Reading a predicted nanobody interface on a DUF4180 domain protein

Target, a DUF4180 domain-containing protein from a Spirochaetota bacterium: MQFEKRDSPVGTVAVVTMLTNRIEDTGDFLDVLASGASDALVLKVEHLNPAFFDLKTGIAGDMLQKVSTYGKRLLIVGDFDDVESEALRDFIRESNRTGRGVFSNSLETGIAALR
Binder, the starting nanobody: QVQLQESGGGLVQAGGSLRLSCAASGGTSSIKIMAWFRQAPGKAREFAAGIIWKGGSTDYEDSVKGRFTISRDNAKNTMYLQMNSLKPEDTAVYYCAADVFYRSSGGSGGYSKVYWGKGTQVTVSS

This is the structural model for those sequences.
């Protein structure tokens, strides 16, 4: 896997630029999070198994808990304007409010929102 | 079930060194990350250093970078923390942690669990 490093309000950021295999579960996520070796990790929505965005799976919650456990931050870049699930929209809004896990349509806006 | 046993803590003068060990036993094949956390008096437990169990990549909190070195002995399932140039602010209980992922048999993901050691006291005197 490949990363591009950047600066941000929360320190160094590892932007995933290439993954050999999609992140299928929390175990794969932990491998990527640790390999970035930075204060924040940036993923695109397409890097994740769609199951991450089905709240019934619990995977989104597990992902954010790991970010918190290891003192990291997470940005997921993608098109979130078309989210139909009210529960998912609420989850995204609350996560964005805290700034530890940010979902954004824009890389630059998303990085600036990390806290 | 993963079991973790720390050793190597103690009292040391500022500028000194200590080496912590953490031996892992039980279901160790599912370990993703091994890490050291520390808890200073009156503070929350905080990440200090971590190592990816398969690949060996390491990460450090800024305050210990360059002074602490995490390493692994694959044959012994043991993680080490070499702590050099110790300062009074390094005084804490140091905990070994194993972050383990258990894959679901149904193929719909799985869950992770963090196992903790009992901790080992490190006291750095001025």
């Amino acid at each position: 896997m490949q990363f591009e490093k950047r600066d941000s309000p929360v320190g160094t950021v590892a932007v995933v630029t290439m993954l050999t295999n999609r992140i299928e579960d929390t175990g794969d996520f932990l491998d990527v999070l640790a390999s970035g070796a930075s204060d924040a990790l940036v993923l695109k929505v397409e890097h994740l198994n769609p199951a991450f965005f089905d709240l019934k799976t619990g995977i989104a919650g597990d992902m954010l808990q790991k970010v918190s456990t290891y003192g990291k931050r997470l940005l997921i870049v993608g098109d979130f304007d078309d989210v139909e699930s009210e529960a998912l929209r609420d989850f995204i809004r609350e996560s964005n409010r805290t700034g530890r896990g940010v979902f954004s349509n824009s890389l630059e806006t998303g990085i600036a929102a990390l806290r | 079930q993963v079991q973790l046993q720390e050793s190597g803590g103690g009292l040391v003068q500022a500028g000194g060194s200590l080496r912590l060990s953490c031996a892992a036993s039980g279901g160790t094949s599912s370990i993703k990350i091994m890490a050291w956390f520390r808890q200073a008096p009156g503070k929350a437990r905080e990440f200090a250093a971590g190592i990816i169990w398969k690949g060996g990549s390491t990460d450090y909190e800024d305050s210990v970078k360059g002074r602490f070195t995490i390493s692994r002995d694959n044959a012994k399932n043991t993680m080490y923390l070499q702590m050099n140039s110790l300062k009074p602010e390094d005084t804490a209980v140091y905990y070994c942690a194993a972050d383990v992922f258990y894959r679901s048999s149904g193929g719909s993901g799985g869950y992770s669990k963090v196992y903790w050691g009992k901790g080992t006291q490190v006291t750095v005197s001025s």

Residue numbers simply count along each chain as shown, so the nanobody does not follow a standard antibody numbering scheme. Structures and outcomes alike are computed, not measured: every effect on binding comes from how a structure prediction model scores the interface.

The site on the target is built mainly from two helices. One supplies Thr26, Gly27, Leu30, Asp31, Ala34 and Ser35, with Asp25 just before it and Ala37 and Asp39 just after. The other supplies Lys66, Thr69 and Tyr70, with Lys72 in the loop that follows. So the surface mixes a greasy strip with charges of both signs.

In the starting model, the binder's Ile33 in CDR1 sits against target Leu30, Ala34 and Tyr70, while framework residues Phe37 and Phe47 also press on Tyr70. Ile52 in CDR2 touches Ala34 and Ser35. Around this core lie charge pairs: binder Lys32 with target Asp31, Asp59 with Lys72, Asp99 with Lys66, and Arg103 with Asp25. Asp99 also hydrogen-bonds to Tyr70, Ser112 in CDR3 hydrogen-bonds to Lys66, and Phe101 covers Asp25, Thr26 and Gly27. One awkward spot is binder Asp62, which lies near target Asp39, a like charge.

Each design below changes the running best, which at the outset is the starting nanobody. What happens when CDR2 residue 52 swaps one greasy side chain for another of the same size, p.Ile52Leu?

Prediction: the modelled interface improves greatly, and the mutation is carried forward. Ile52 touches target Ala34 and Ser35; Leu52 keeps only Ala34. Elsewhere, binder Lys32 now also touches Leu30, and binder Ser57 hydrogen-bonds to the backbone of Ala34. Perhaps the reshaped side chain lets its neighbours settle better, though the contacts alone hardly explain so large a gain.

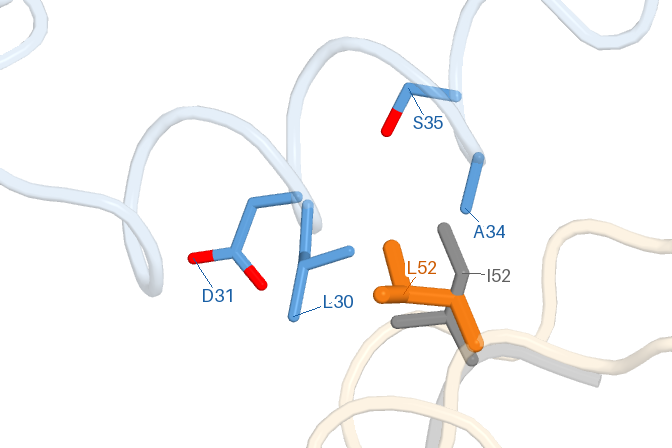
p.Ile52Leu beside target Leu30, Asp31, Ala34 and Ser35, with the old side chain gray, the new one orange and the target's residues blue. These views use one predicted model apiece and draw its polar contacts as dashes; the text goes by what most predictions agree on, which may be fewer bonds.

Now take two mutations together, p.Ile33Leu in CDR1 and p.Asp99Met in CDR3. Does the pair suit the site?

Prediction: this design is far less likely to bind, by the model, and the running best stays. Ile33 had rested on target Leu30, Ala34 and Tyr70, and Asp99 had paired with Lys66 and hydrogen-bonded to Tyr70. The model places neither new side chain reliably. Methionine carries no charge to offer Lys66, a likely part of the cost, but the pair cannot show how the blame divides.

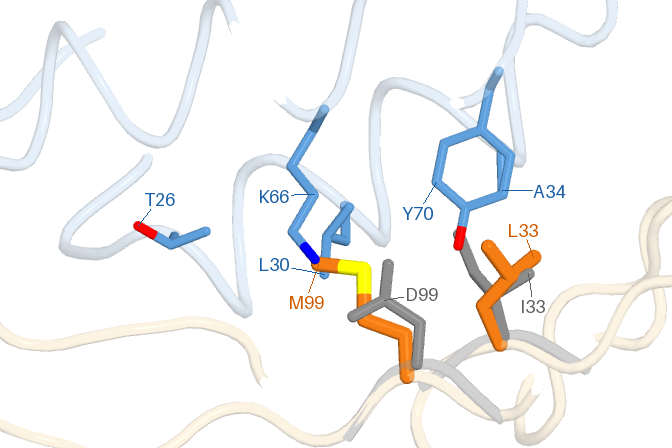
p.Ile33Leu and p.Asp99Met, laid onto the earlier design's pose, near target Thr26, Leu30, Ala34, Lys66 and Tyr70.

At the edge of CDR2, residue 59 can lose its charge while barely changing size: p.Asp59Asn. How much does that charge matter?

Prediction: predicted affinity is much lower, so the mutation is dropped. Asp59 forms a salt bridge with target Lys72 and touches Ala37. Asn59 still lies against Lys72, but the salt bridge and the Ala37 contact are gone. The likely reason is the lost negative charge, since a neutral amide attracts a lysine less strongly.

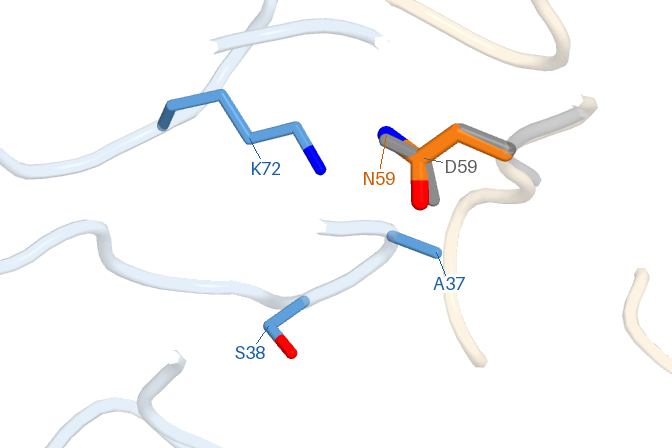
p.Asp59Asn near target Ala37, Ser38 and Lys72.

The same exchange can be made in CDR3, this time alone: p.Asp99Asn. Is a neutral side chain of similar shape enough there?

Prediction: the mutation is expected to hurt badly, and the running best is unchanged. Asp99 holds target Lys66 by charge and Tyr70 by a hydrogen bond, whereas Asn99 has no dependable position in the model. Because the two side chains are so alike in size, the missing charge is the natural suspect.

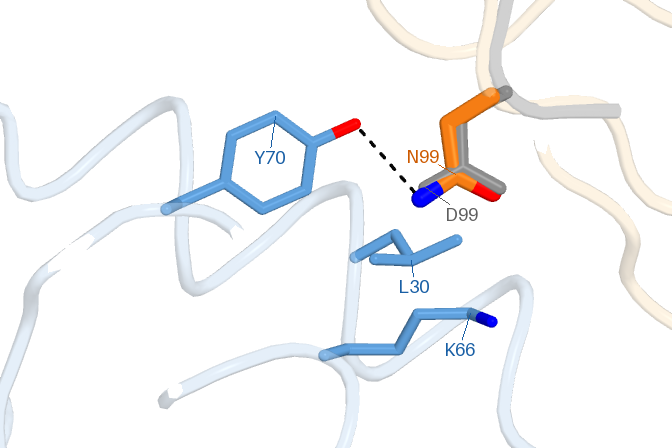
p.Asp99Asn near target Leu30, Lys66 and Tyr70.

Return to CDR2, where residue 57 is a small serine. What does a long, positively charged side chain do there, p.Ser57Lys?

Prediction: the modelled interface improves, by a clear margin, and Lys57 joins the running best. Ser57 had hydrogen-bonded to the backbone of target Ala34. Lys57 gives that up and instead lies along Ser35 and Ala37. Its greater length probably lets it cover more of the target here, which may outweigh the lost hydrogen bond.

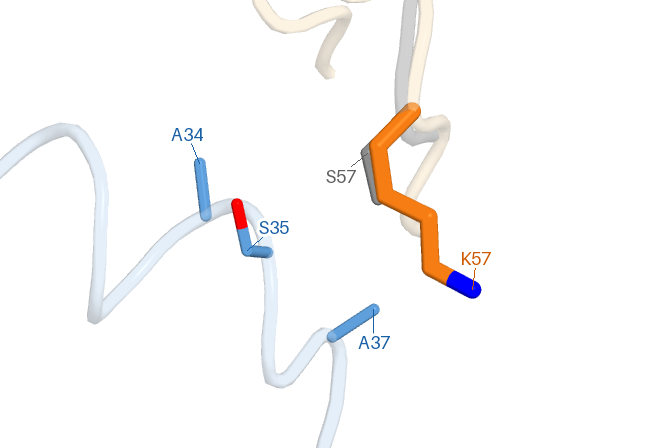
p.Ser57Lys near target Ala34, Ser35 and Ala37.

Residue 112, in CDR3, is another serine. What if it keeps its hydroxyl and gains a methyl group, p.Ser112Thr?

Prediction: this design is less likely to bind, by the model, and it is set aside; the drop is plain but not among the largest. Thr112 keeps the hydrogen bond to target Lys66 and even adds contacts with Thr26 and Leu30. Meanwhile, binder Lys32 loses its touch on Leu30. The added bulk may disturb that neighbour, a reminder that more contacts at one residue need not mean a better interface.

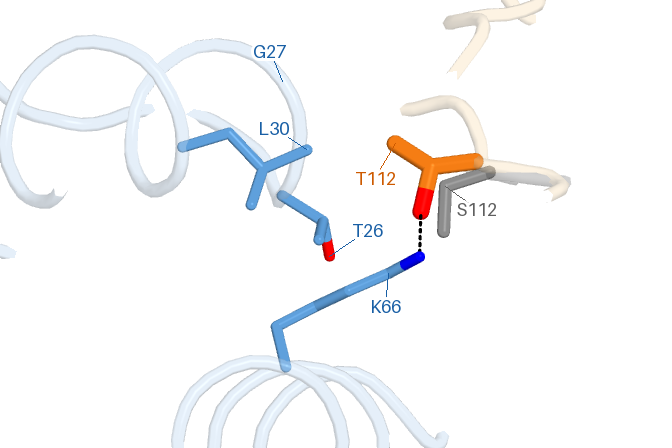
p.Ser112Thr near target Thr26, Gly27, Leu30 and Lys66.

Two CDR3 mutations come next as a pair, p.Phe101Leu and p.Ser112Arg. Can a smaller greasy residue and a large charged one share this loop?

Prediction: predicted affinity falls steeply, and neither mutation is kept. Phe101 had covered target Asp25, Thr26 and Gly27, and Ser112 had hydrogen-bonded to Lys66. Neither replacement settles into a trustworthy position. Arginine brings a positive charge towards positively charged Lys66, which plausibly hurts, but the contribution of each mutation remains unknown.

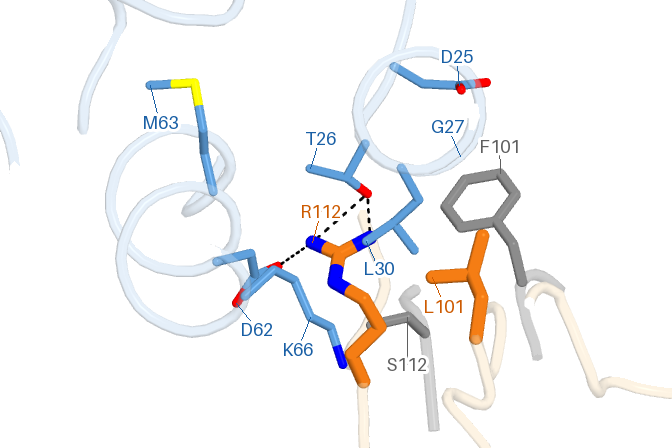
p.Phe101Leu and p.Ser112Arg near target Asp25, Thr26, Gly27, Leu30, Asp62, Met63 and Lys66.

In CDR1, residue 32 is a lysine. What if a purely greasy side chain takes its place, p.Lys32Leu?

Prediction: the modelled interface deteriorates sharply, so Lys32 stays. Leu32 keeps the contacts with target Gly27 and Leu30; what disappears is the salt bridge to Asp31. With the greasy contacts preserved, the loss of positive charge is the likeliest explanation.

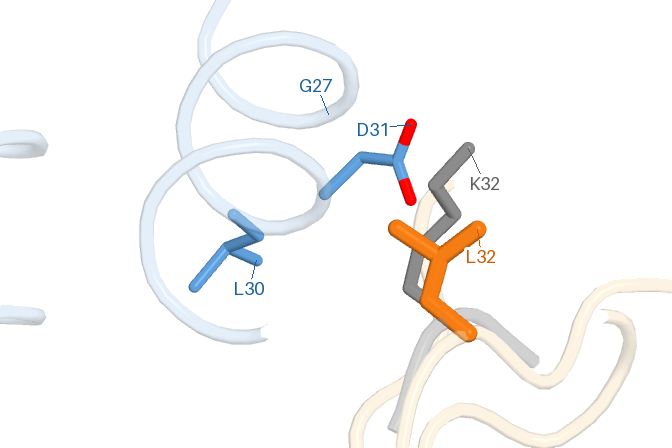
p.Lys32Leu near target Gly27, Leu30 and Asp31.

Suppose the charge at 32 is kept but its carrier changes, p.Lys32Arg, while residue 59 is stripped of its side chain, p.Asp59Gly. How does this pair fare?

Prediction: it is expected to hurt severely, and the running best stands. Arg32 keeps the salt bridge to target Asp31 and hydrogen-bonds to the backbone of Gly27, but loses Leu30. Gly59 makes no lasting contact, so the salt bridge to Lys72 vanishes, and binder Lys57 also drops Ala37. Losing the charge at 59 probably matters, as p.Asp59Asn was also costly alone; the effect of Arg32 is not isolated.

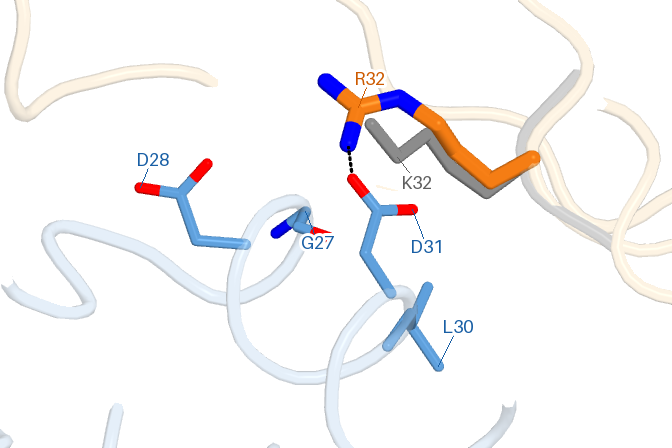
p.Lys32Arg near target Gly27, Asp28, Leu30 and Asp31.

Back at residue 112, what happens when serine gives way to a large aromatic side chain that still carries a hydroxyl, p.Ser112Tyr?

Prediction: this design is far less likely to bind, by the model, and is not carried forward. Ser112 had hydrogen-bonded to target Lys66; Tyr112 finds no position the model can vouch for. Size is the probable problem, since tyrosine is polar too but far bulkier.

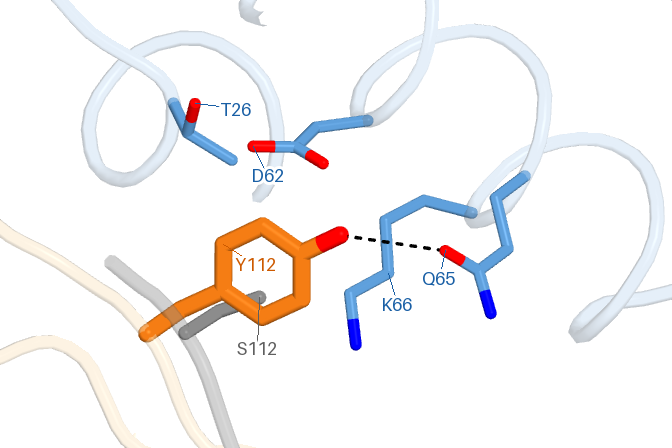
p.Ser112Tyr near target Thr26, Asp62, Gln65 and Lys66.

Residue 52 in CDR2 is now a leucine. What if it becomes a polar ring, p.Leu52His, while CDR3 residue 100 changes as well, p.Val100Thr?

Prediction: predicted affinity is higher, a clear step, and both mutations enter the running best. Leu52 had touched only target Ala34. His52 keeps that contact, adds Asp31 and hydrogen-bonds to it; binder Lys32 gains contact with Asp31 too. On the other side of the ledger, binder Lys57 now lies near Lys5, a like charge. Residue 100 has no steady target contact before or after. The new polar link to Asp31 may drive the gain, but the two mutations are not separated.

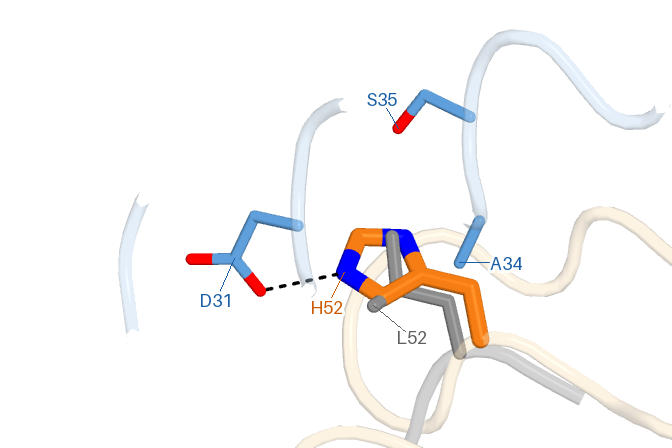
p.Leu52His near target Asp31, Ala34 and Ser35.

Residue 33 lies in CDR1. Can it trade its greasy side chain for a polar one, p.Ile33Gln?

Prediction: the modelled interface deteriorates badly, and Ile33 is retained. Ile33 rests on target Leu30, Ala34 and Tyr70; Gln33 keeps only Tyr70. Binder Asp99 picks up a contact with Leu30, which does not make up for it. A polar amide is likely a poor match for this greasy patch.

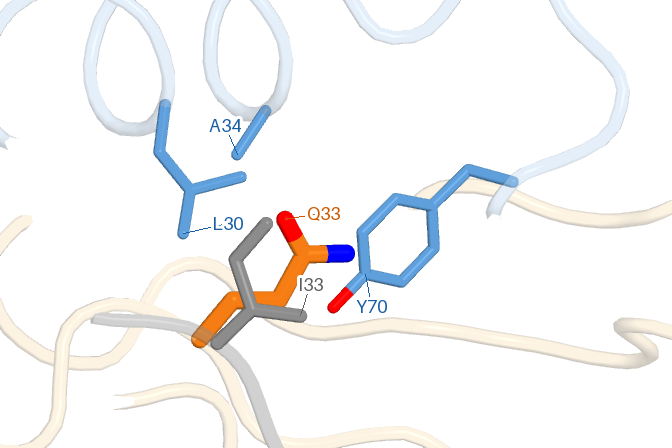
p.Ile33Gln near target Leu30, Ala34 and Tyr70.

What of a polar residue in CDR1 together with a rigid one in CDR3, p.Ala35Asn and p.Ser112Pro?

Prediction: the pair is expected to hurt a great deal, and the running best does not move. Ala35 had only grazed target Tyr70, while Ser112 had hydrogen-bonded to Lys66. Neither new side chain is placed with confidence. Proline's side chain cannot make that hydrogen bond, a plausible part of the loss, though the share of each mutation stays open.

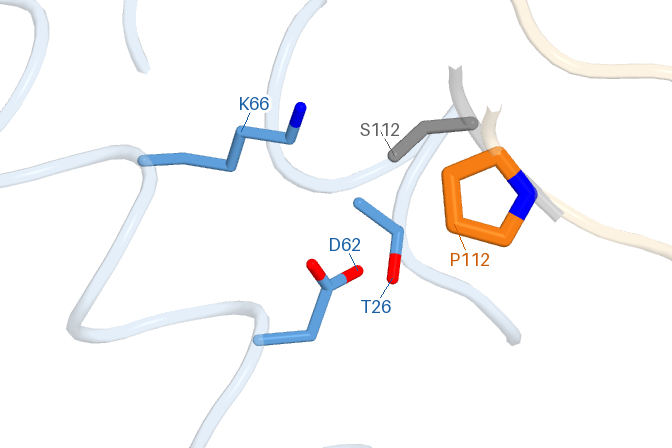
p.Ser112Pro near target Thr26, Asp62 and Lys66.

Two CDR2 positions now change at once, p.His52Arg and p.Lys57Leu. Does moving the positive charge from 57 to 52 work?

Prediction: predicted affinity is far lower, and both mutations are discarded. Arg52 hydrogen-bonds to target Ser35 and the backbone of Asp31 and still touches Ala34, but the histidine's packing against Asp31 is gone. Leu57 escapes the like charge of Lys5 and keeps Ser35, yet loses Ala37, as does binder Asp59. The thinner cover over Ala37 may contribute, but these contacts do not fully explain so large a fall.

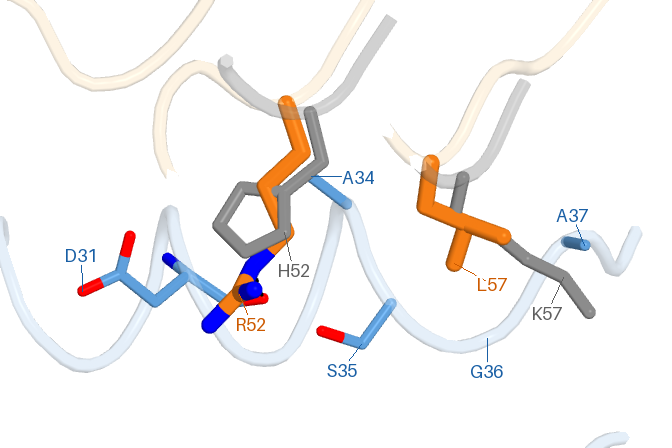
p.His52Arg and p.Lys57Leu near target Asp31, Ala34, Ser35, Gly36 and Ala37.

Residue 35 in CDR1 is a small alanine close to an aromatic target residue. What does a large aromatic ring do there, p.Ala35Phe?

Prediction: this design is much less likely to bind, by the model, and Ala35 remains. Phe35 does lie against target Tyr70, where alanine had made only marginal contact. However, binder Phe37 loses its own contact with Tyr70, while Asp99 shifts to touch Leu30 and Lys66 as well. The new ring is probably too bulky for a spot that Phe37 already serves.

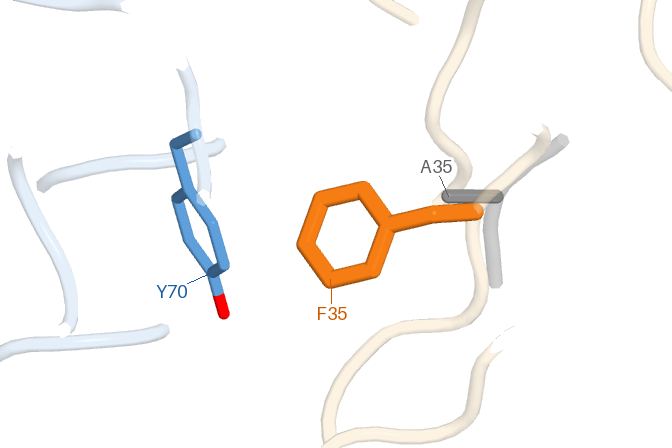
p.Ala35Phe near target Tyr70.

The overall best is therefore the design carrying p.Ile52His, p.Ser57Lys and p.Val100Thr relative to the start, and its predicted affinity is far higher than the starting nanobody's. The model is confident of its interface, though whether it binds in reality is unknown.
Final design: QVQLQESGGGLVQAGGSLRLSCAASGGTSSIKIMAWFRQAPGKAREFAAGIHWKGGKTDYEDSVKGRFTISRDNAKNTMYLQMNSLKPEDTAVYYCAADTFYRSSGGSGGYSKVYWGKGTQVTVSS

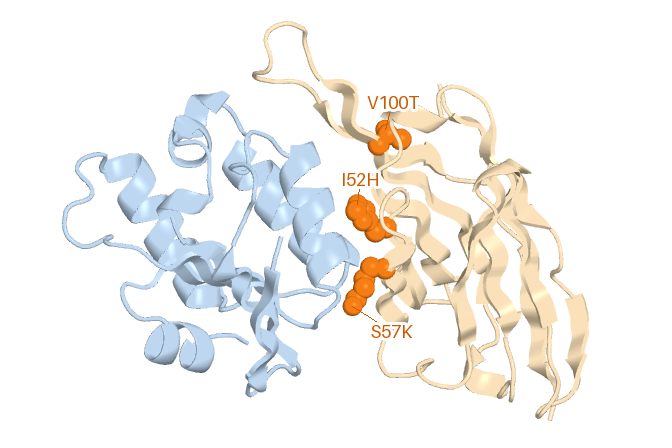
The whole final complex, target pale blue and binder pale orange, with the side chains that differ from the start as orange spheres.

What, then, does this target want from a binder? The predictions favor matching its charges first. Opposite Asp31 they favor a positive side chain at binder residue 32; lysine serves, and arginine was never tried alone. Opposite Lys72 and Lys66 they favor true negative charge at 59 and 99, where even the close mimic asparagine costs dearly.

Next comes the greasy strip of Leu30, Ala34 and Tyr70. Here the predictions favor isoleucine at 33 over polar glutamine, with leucine untested by itself. They also favor a small residue at 35, leaving Tyr70 to Phe37 and Phe47. In CDR2, leucine at 52 improves on isoleucine, and histidine, which can also reach Asp31, appears better still, though it arrived with p.Val100Thr. A long lysine at 57 helps cover Ser35 and Ala37, despite ending up near Lys5.

Finally, residue 112 is best left as a small serine beside Lys66: threonine is worse, tyrosine much worse, and arginine and proline fail in company with other mutations. Phe101 is worth keeping for its cover over Asp25, Thr26 and Gly27, with less certainty, because its only replacement was tested in a pair. Above all, the predictions advise against neutralizing a paired charge or crowding a tight spot merely to gain contacts.